Notes on a nanobody against spectrin beta chain

A lone loop arginine stood beside an otherwise helical site on the target, a spectrin beta chain from Rhabditida, possibly just one domain of it. The binder was a 125-residue nanobody.

Target sequence: MMRRWEDRWEYLQLTRSMRLGDTSDLFRFMIMVRDLLLWMNEVKREMTSQERPKDVSGVELLMNNHQSLKAEIDAREENFNACISLGRDLLNRKHYASSEIEKKLIKLTTERAEMMRRWEDRWEYLQLSEFLIIRNFERTTSQLTEWQ

Starting nanobody: DVQLVESGGGLVNPGGSLRLSCAASGRTFSEHAYGWFRQAPGKEREFVVAILRGGSTVDAVSLEGRFTISRDNAKNTVYLQINSLRPEDTAVYYCASIGPSQNVRRLLVGGADYWGQGTLVTVSS

Co-folded model of the target and the binder:
């Protein structure tokens, strides 16, 4: 909690310095949040494919693309950590926009968790699709062997 | 701790469509994956289609996409839509489920934790 300052000159200098730094850091934080949220929306859209793979070649291509997306997500981990740290630092300074900063931090972490959940769900789908395609091929091969 | 009850079976003409329902009881409906299986007379029970916990679906390649699974979490019900019915689709259709801690691959090979009693679908020839 900020205590009342009796020395007007010292108070004005501290307040001015804190406000200039806080405003600059707030602007930086909001840009980082905006950029991460926009990027996460693009990642989620890439994972909304409706096409069903029909052969091993097709499902393996989709799996390779999905692993490349994971690498892109992992490469952004430092950006997330920096954004979260800046937001938490601003909250610790009892920034005048603390309510909005807290909302953005919740949104950021919630959207990241949802993005990762969707990545894992789609990875499971692709693995099961490959399993079913291979199983069908093995059944067909078995039937041809019995014929001979 | 999950009970499954299928309904909607009956006699249908070739080329027709049918929608089966699977009512699930228990507190964990949305945490399970669900599948449909069928067993024709004199044949082994075979996998038809499954819906994963995240909502994606997988189906048996040999069934040519004629079978669609969906679920309604509000009604604790899983559905099977069967289109372009053929006499070869005549079978007892079973609903099955597998819990959240189990590998869904087990469901696809018939290793489900819970099974319904089945509903008969007859396609006239």
């Amino acid at each position: 909690m900020m205590r009342r300052w009796e020395d007007r000159w010292e108070y004005l200098q501290l307040t001015r310095s804190m406000r200039l730094g806080d405003t600059s850091d707030l602007f930086r934080f909001m840009i980082m949040v905006r950029d991460l949220l926009l990027w996460m929306n693009e990642v989620k859209r890439e994972m909304t494919s409706q096409e069903r793979p029909k052969d091993v070649s097709g499902v393996e291509l989709l799996m390779n693309n999905h692993q490349s997306l994971k690498a892109e997500i992992d490469a952004r981990e430092e950006n997330f950590n920096a954004c979260i740290s800046l937001g938490r630092d601003l909250l610790n300074r009892k920034h005048y926009a603390s309510s909005e900063i807290e909302k953005k931090l919740i949104k950021l972490t919630t959207e990241r968790a949802e993005m990762m959940r969707r990545w894992e769900d789609r990875w499971e789908y692709l693995q099961l699709s490959e399993f079913l395609i291979i199983r069908n091929f093995e059944r067909t091969t078995s039937q041809l062997t019995e014929w001979q | 701790d999950v009970q499954l009850v299928e309904s909607g079976g009956g006699l249908v003409n070739p080329g027709g469509s049918l929608r089966l329902s699977c009512a699930a009881s228990g507190r964990t409906f949305s945490e399970h994956a669900y599948g449909w299986f069928r067993q024709a007379p004199g044949k082994e029970r075979e996998f038809v289609v499954a819906i994963l916990r995240g909502g994606s679906t997988v189906d048996a390649v040999s069934l040519e996409g004629r079978f669609t699974i969906s679920r309604d979490n509000a009604k604790n019900t899983v559905y099977l839509q069967i289109n372009s019915l053929r006499p070869e689709d005549t079978a007892v259709y079973y609903c099955a489920s597998i819990g959240p801690s189990q590998n869904v691959r087990r469901l696809l090979v018939g290793g489900a934790d819970y099974w319904g009693q089945g509903t008969l679908v007859t396609v006239s020839s």

Nothing was measured in a lab: structures and outcomes alike were computed. Numbering runs sequentially along each chain, not by an antibody scheme.

At the start, the nanobody's CDR2 lay against target E124, Y125 and L128 and reached the loop arginine, R52. CDR3 covered target L128, F131 and L132. All swaps below were in the nanobody, and each variant was built on and compared with the working design, the best at that point.

Variant 1. L to E at position 52 with G to H at position 54, both in CDR2, was a drop, predicted to bind far worse. Binder L52 had rested on target E124, Y125 and L128, while G54 had grazed target R117 and D121. The variant could not be placed reliably on the target. A glutamate may have been repelled by E124, or histidine may have been too bulky.

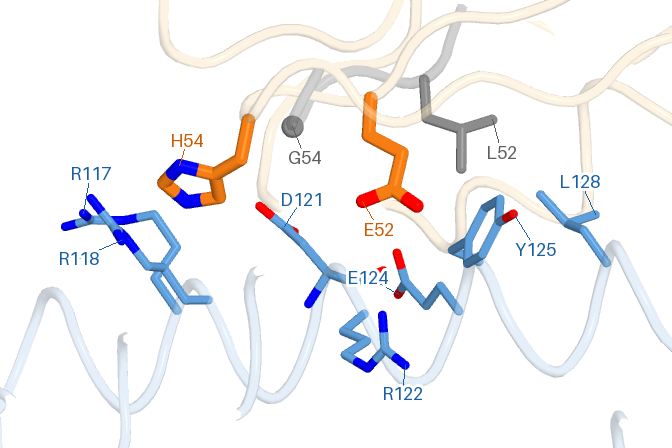
L to E at position 52 and G to H at position 54 near target D121, E124, Y125 and L128, with old side chains gray, new ones orange and target residues blue. The close-ups each come from a single predicted structure, whose polar contacts are dashed; only those that persist from model to model count as bonds in the text.

Variant 2. With D to E at position 59 in CDR2 and R to H at position 105 in CDR3, predicted binding was judged about equivalent, and neither swap was kept. The longer E59 lost the salt bridge to target R52 and only brushed target L132, but binder T57 picked up hydrogen bonds to R52, perhaps compensating. Histidine lay against target F131, as arginine had.

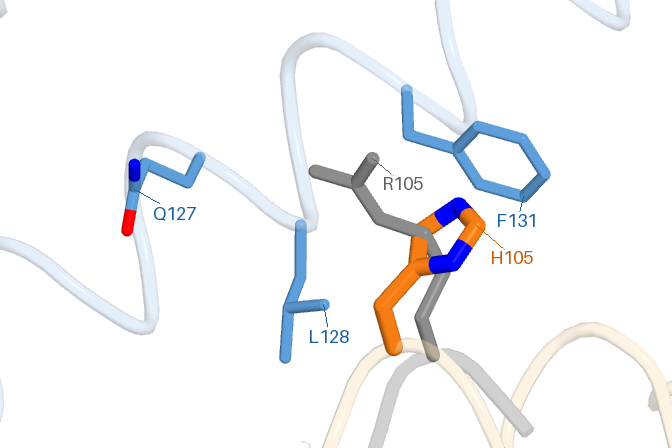
R to H at position 105, with target Q127, L128 and F131.

Variant 3. The variant with T to W at position 57 in CDR2 and V to Y at position 104 in CDR3 was expected to bind about as well as the working design, and was set aside. Threonine had hardly reached target Y125, whereas tryptophan leaned on target R52 and made a backbone hydrogen bond to it. Y104 added target E124 to valine's contact with L128, and binder V58 also reached L128. These extra contacts brought no evident benefit.

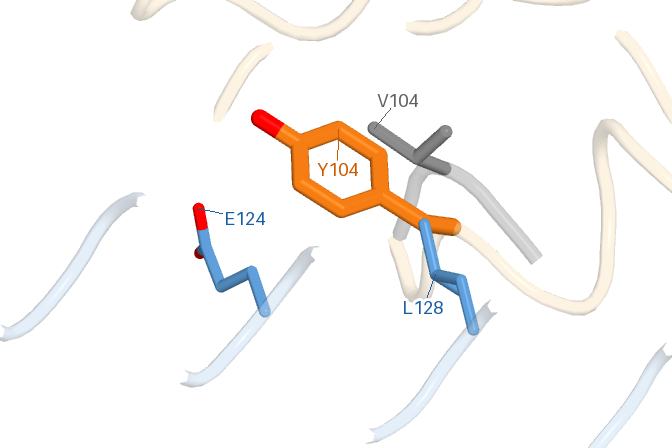
V to Y at position 104, with target E124 and L128.

Variant 4. T to W at position 57 with R to Y at position 105 pushed predicted binding upward, and this became the working design. W57 engaged target R52 as in variant 3. Where arginine had met only target F131, Y105 lay against both L128 and F131 and hydrogen-bonded to the backbone of Q127. Tyrosine plausibly suited this spot by offering a ring to the nonpolar patch and a hydroxyl to its edge. Since W57 had appeared before without a gain, Y105 was the likelier contributor, though it was not tested alone.

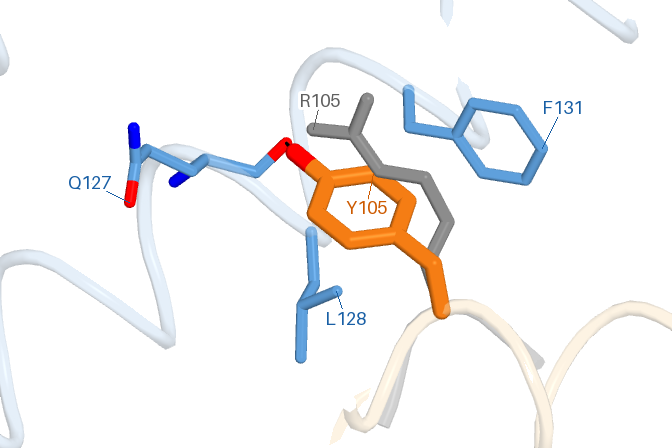
R to Y at position 105, with target Q127, L128 and F131.

Variant 5. Tried V to R at position 58 in CDR2 with V to E at position 109 in CDR3; binding fell, per model, and both were discarded. R58 kept valine's contacts with target Y125 and L132, added L128 and S129, and hydrogen-bonded to the backbone of target P53. It also brought a positive charge close to target R52. E109 stayed on target F131, setting a carboxylate against a nonpolar ring, and binder V61 lost target I133. Either new charge could have outweighed the added contacts.

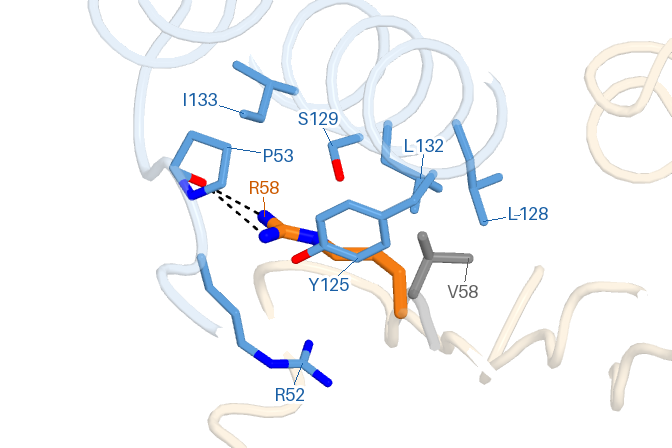
V to R at position 58, with target R52, P53, Y125, L128, S129 and L132.

Variant 6. With G to E at position 54 and L to K at position 108 in CDR3, predicted recognition of the target was far poorer, and the pair was dropped. No dependable bound arrangement emerged. Binder L108 had sat among target L128, F131 and L132, a greasy patch probably ill suited to lysine's charge. Glutamate at 54 might also have been repelled by target D121.

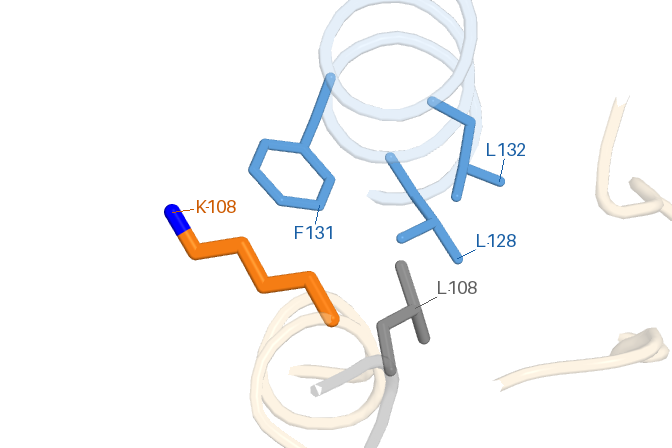
L to K at position 108, with target L128, F131 and L132.

Variant 7. S to T at position 56 in CDR2 with Y to Q at position 105 was a drop, predicted to bind worse. Threonine touched target Y125 as serine had. Glutamine retained target F131 but gave up L128 and the hydrogen bond to Q127. Binder V109 gained target R135, while binder L52 came off target Y125 and W57 off target R52. Losing the tyrosine was a plausible cause, but CDR2 had loosened too.

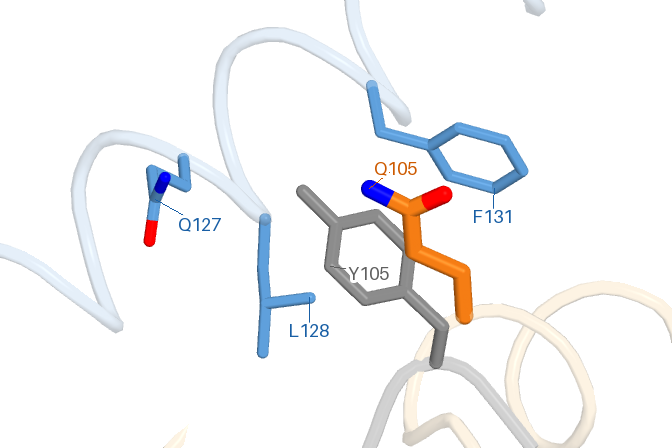
Y to Q at position 105, with target Q127, L128 and F131.

Variant 8. For S to I at position 56 with W to N at position 57, predicted binding was judged far worse, and the working design stood. Isoleucine extended serine's contact with target Y125 to D121 and E124, but asparagine lost tryptophan's hold on target R52 and only grazed Y125. Binder L52 and V58 both lost Y125, and V61 lost target N136. Perhaps the branched isoleucine displaced its neighbours, or the loop needed its link to R52.

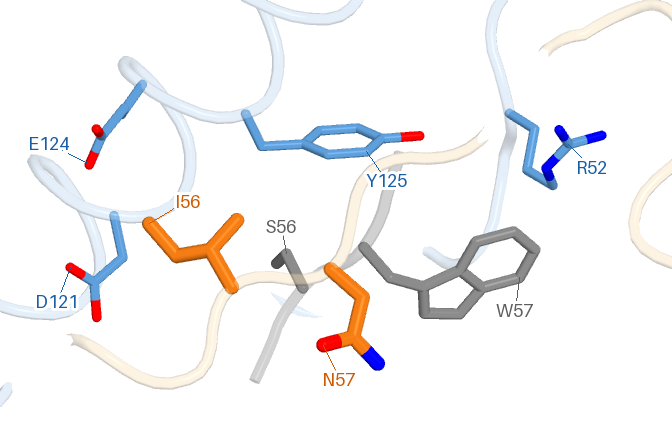
S to I at position 56 and W to N at position 57, with target R52, D121, E124 and Y125.

Variant 9. The variant with V to T at position 58 and D to G at position 59 was expected to bind less tightly, and was not kept. T58 preserved the contacts with target Y125 and L132 and added hydrogen bonds to target R52 and S129. Glycine gave up the salt bridge, only skimming R52 and L132. A polar group in valine's place or a floppier backbone may have hurt. The missing bridge was an uncertain explanation, since variant 2 had tolerated its loss.

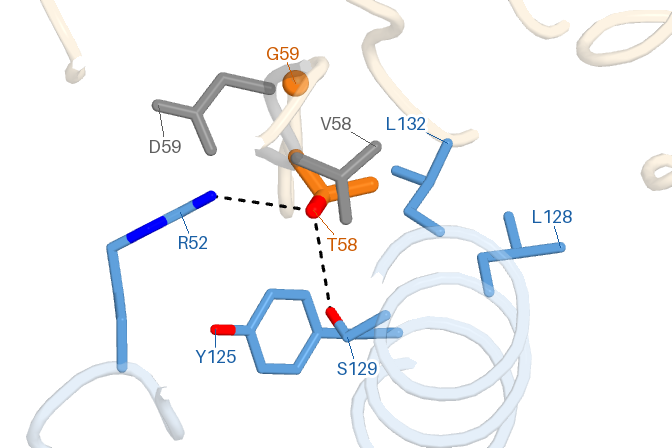
V to T at position 58 and D to G at position 59, with target R52, Y125, S129 and L132.

Variant 10. W to T at position 57 with V to S at position 104 left predicted binding roughly where it was, so the working design kept W57 and V104. Threonine replaced tryptophan's contacts with a hydrogen bond to target R52. Valine had been touching target E124 and L128, and serine instead hydrogen-bonded to E124. Both positions seemed able to trade nonpolar contact for a polar one.

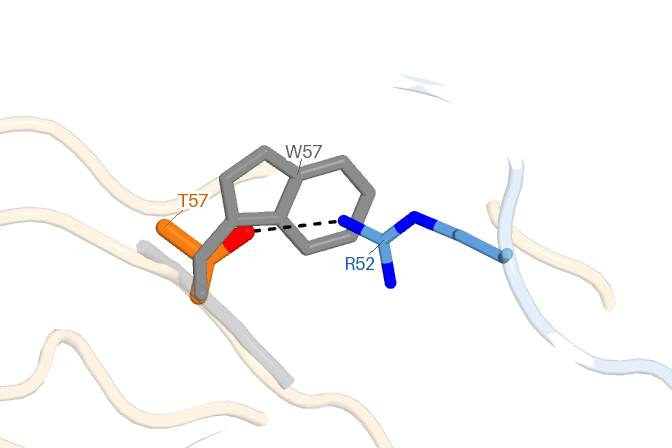
W to T at position 57, with target R52.

Variant 11. Tried G to S at position 54 with S to M at position 56; binding rose, per model, and this became the working design. S54 settled against target D121, which glycine had only grazed. M56 spread from target Y125 onto D121 and R122. Methionine's flexible, unbranched chain may have followed the helix surface without disturbing its neighbours, as isoleucine perhaps had. The credit could not be split between the two swaps.

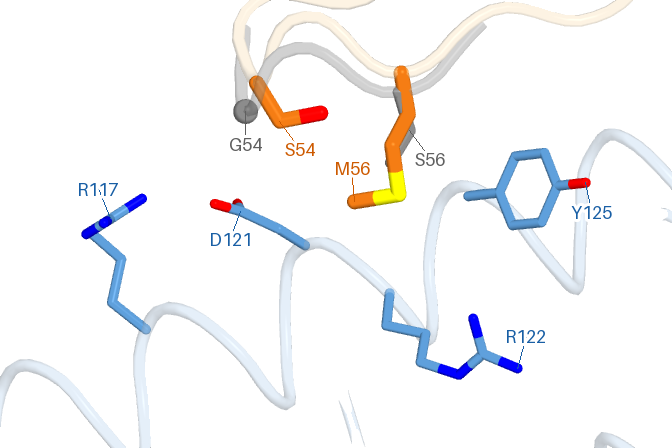
G to S at position 54 and S to M at position 56, with target R117, D121, R122 and Y125.

Variant 12. With M to G at position 56 and Y to K at position 105, predicted recognition was poorer, and both were dropped. Glycine kept none of methionine's contacts with target D121, R122 and Y125. Lysine still lay along target L128 and F131 but lost Q127, including the hydrogen bond. The salt bridge from binder D59 to target R52 also disappeared. Both loops had a thinner grip, which probably explained the decline.

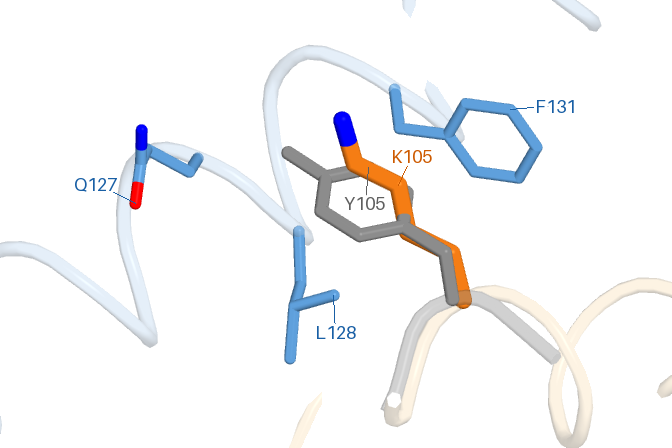
Y to K at position 105, with target Q127, L128 and F131.

Variant 13. S to V at position 54 with V to A at position 109 was a drop, predicted to bind far worse. V54 touched target D121 as serine had, though without a hydroxyl to suit the acid. Alanine lost valine's contact with target F131 and merely brushed R135. Uncovering F131 may have mattered, but these modest changes did not explain so large a fall.

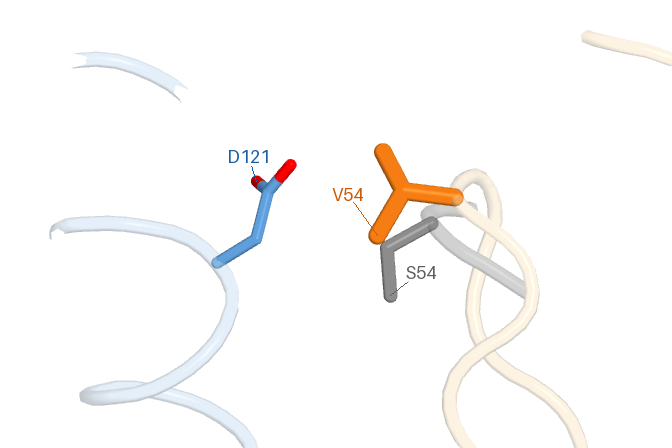
S to V at position 54, with target D121.

Variant 14. For V to A at position 58 with Y to R at position 105, predicted binding was judged worse, and neither swap was kept. Alanine touched target L128 in place of Y125 and L132, probably too short to span them. Arginine again met only target F131, giving up Q127 and L128, in line with the reading of variant 4.

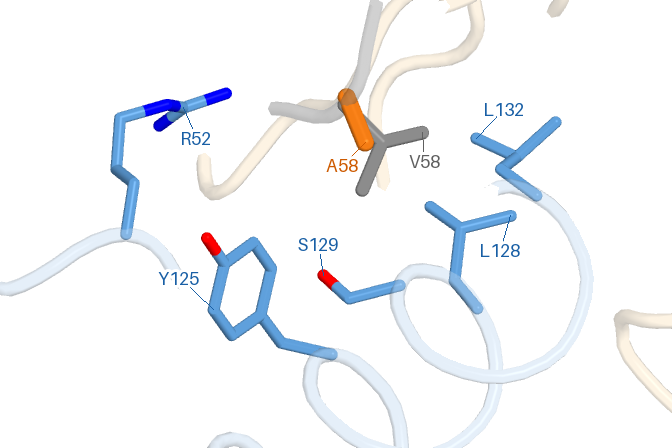
V to A at position 58, with target Y125, L128 and L132.

Variant 15. The variant with Y to G at position 105 and L to K at position 108 was expected to bind far less tightly, and was discarded. Glycine had no lasting contact where tyrosine had met target Q127, L128 and F131. Lysine reached L128 and F131 but lost L132. Binder L52 and V104 came off L128, and V109 off F131. New contacts with target D121, from binder L52 and a backbone hydrogen bond at S54, apparently could not offset so much lost nonpolar cover.

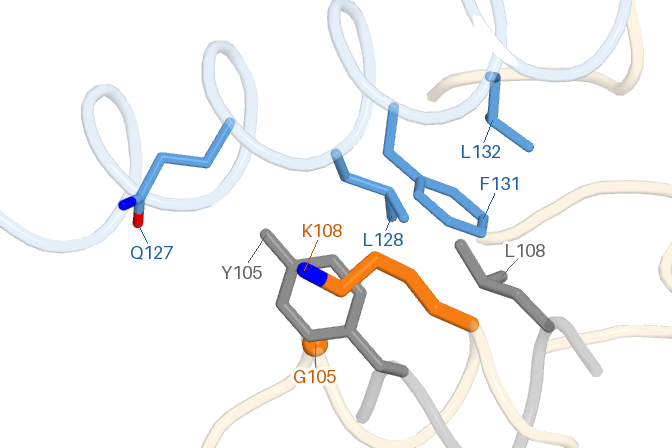
Y to G at position 105 and L to K at position 108, with target Q127, L128, F131 and L132.

The best design overall was variant 11, carrying G to S at position 54, S to M at position 56, T to W at position 57 and R to Y at position 105. It was predicted to bind far better than the start, with moderate confidence in the modelled interface.

Final nanobody: DVQLVESGGGLVNPGGSLRLSCAASGRTFSEHAYGWFRQAPGKEREFVVAILRSGMWVDAVSLEGRFTISRDNAKNTVYLQINSLRPEDTAVYYCASIGPSQNVYRLLVGGADYWGQGTLVTVSS

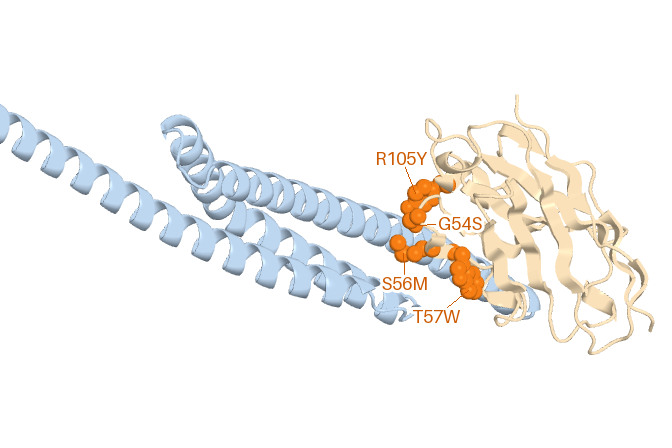
The final complex, target pale blue and binder pale orange, with side chains that differ from the start as orange spheres.

The predictions favored a binder that covered target Y125, L128, F131 and L132 with nonpolar side chains. Binder L52, V58, L108 and V109 supplied these, along with Y105, whose hydroxyl could also reach the backbone of target Q127. Framework F47 and V61, never varied, extended the cover across target L132, I133 and N136. Near target D121 and R122, the favored pairing was a small polar serine at binder 54 and a flexible methionine at 56. Target R52 was met by binder D59 and by either tryptophan or threonine at 57, while binder 104 appeared tolerant.

Because every swap came paired, the cautions remained inferences. The predictions disfavored charges at binder 52, 58, 108 and 109, anything larger than serine at 54, branched side chains at 56, shrinking 58 or 109 to alanine, and giving up tyrosine at 105. Extra contacts alone did not ensure better predicted binding.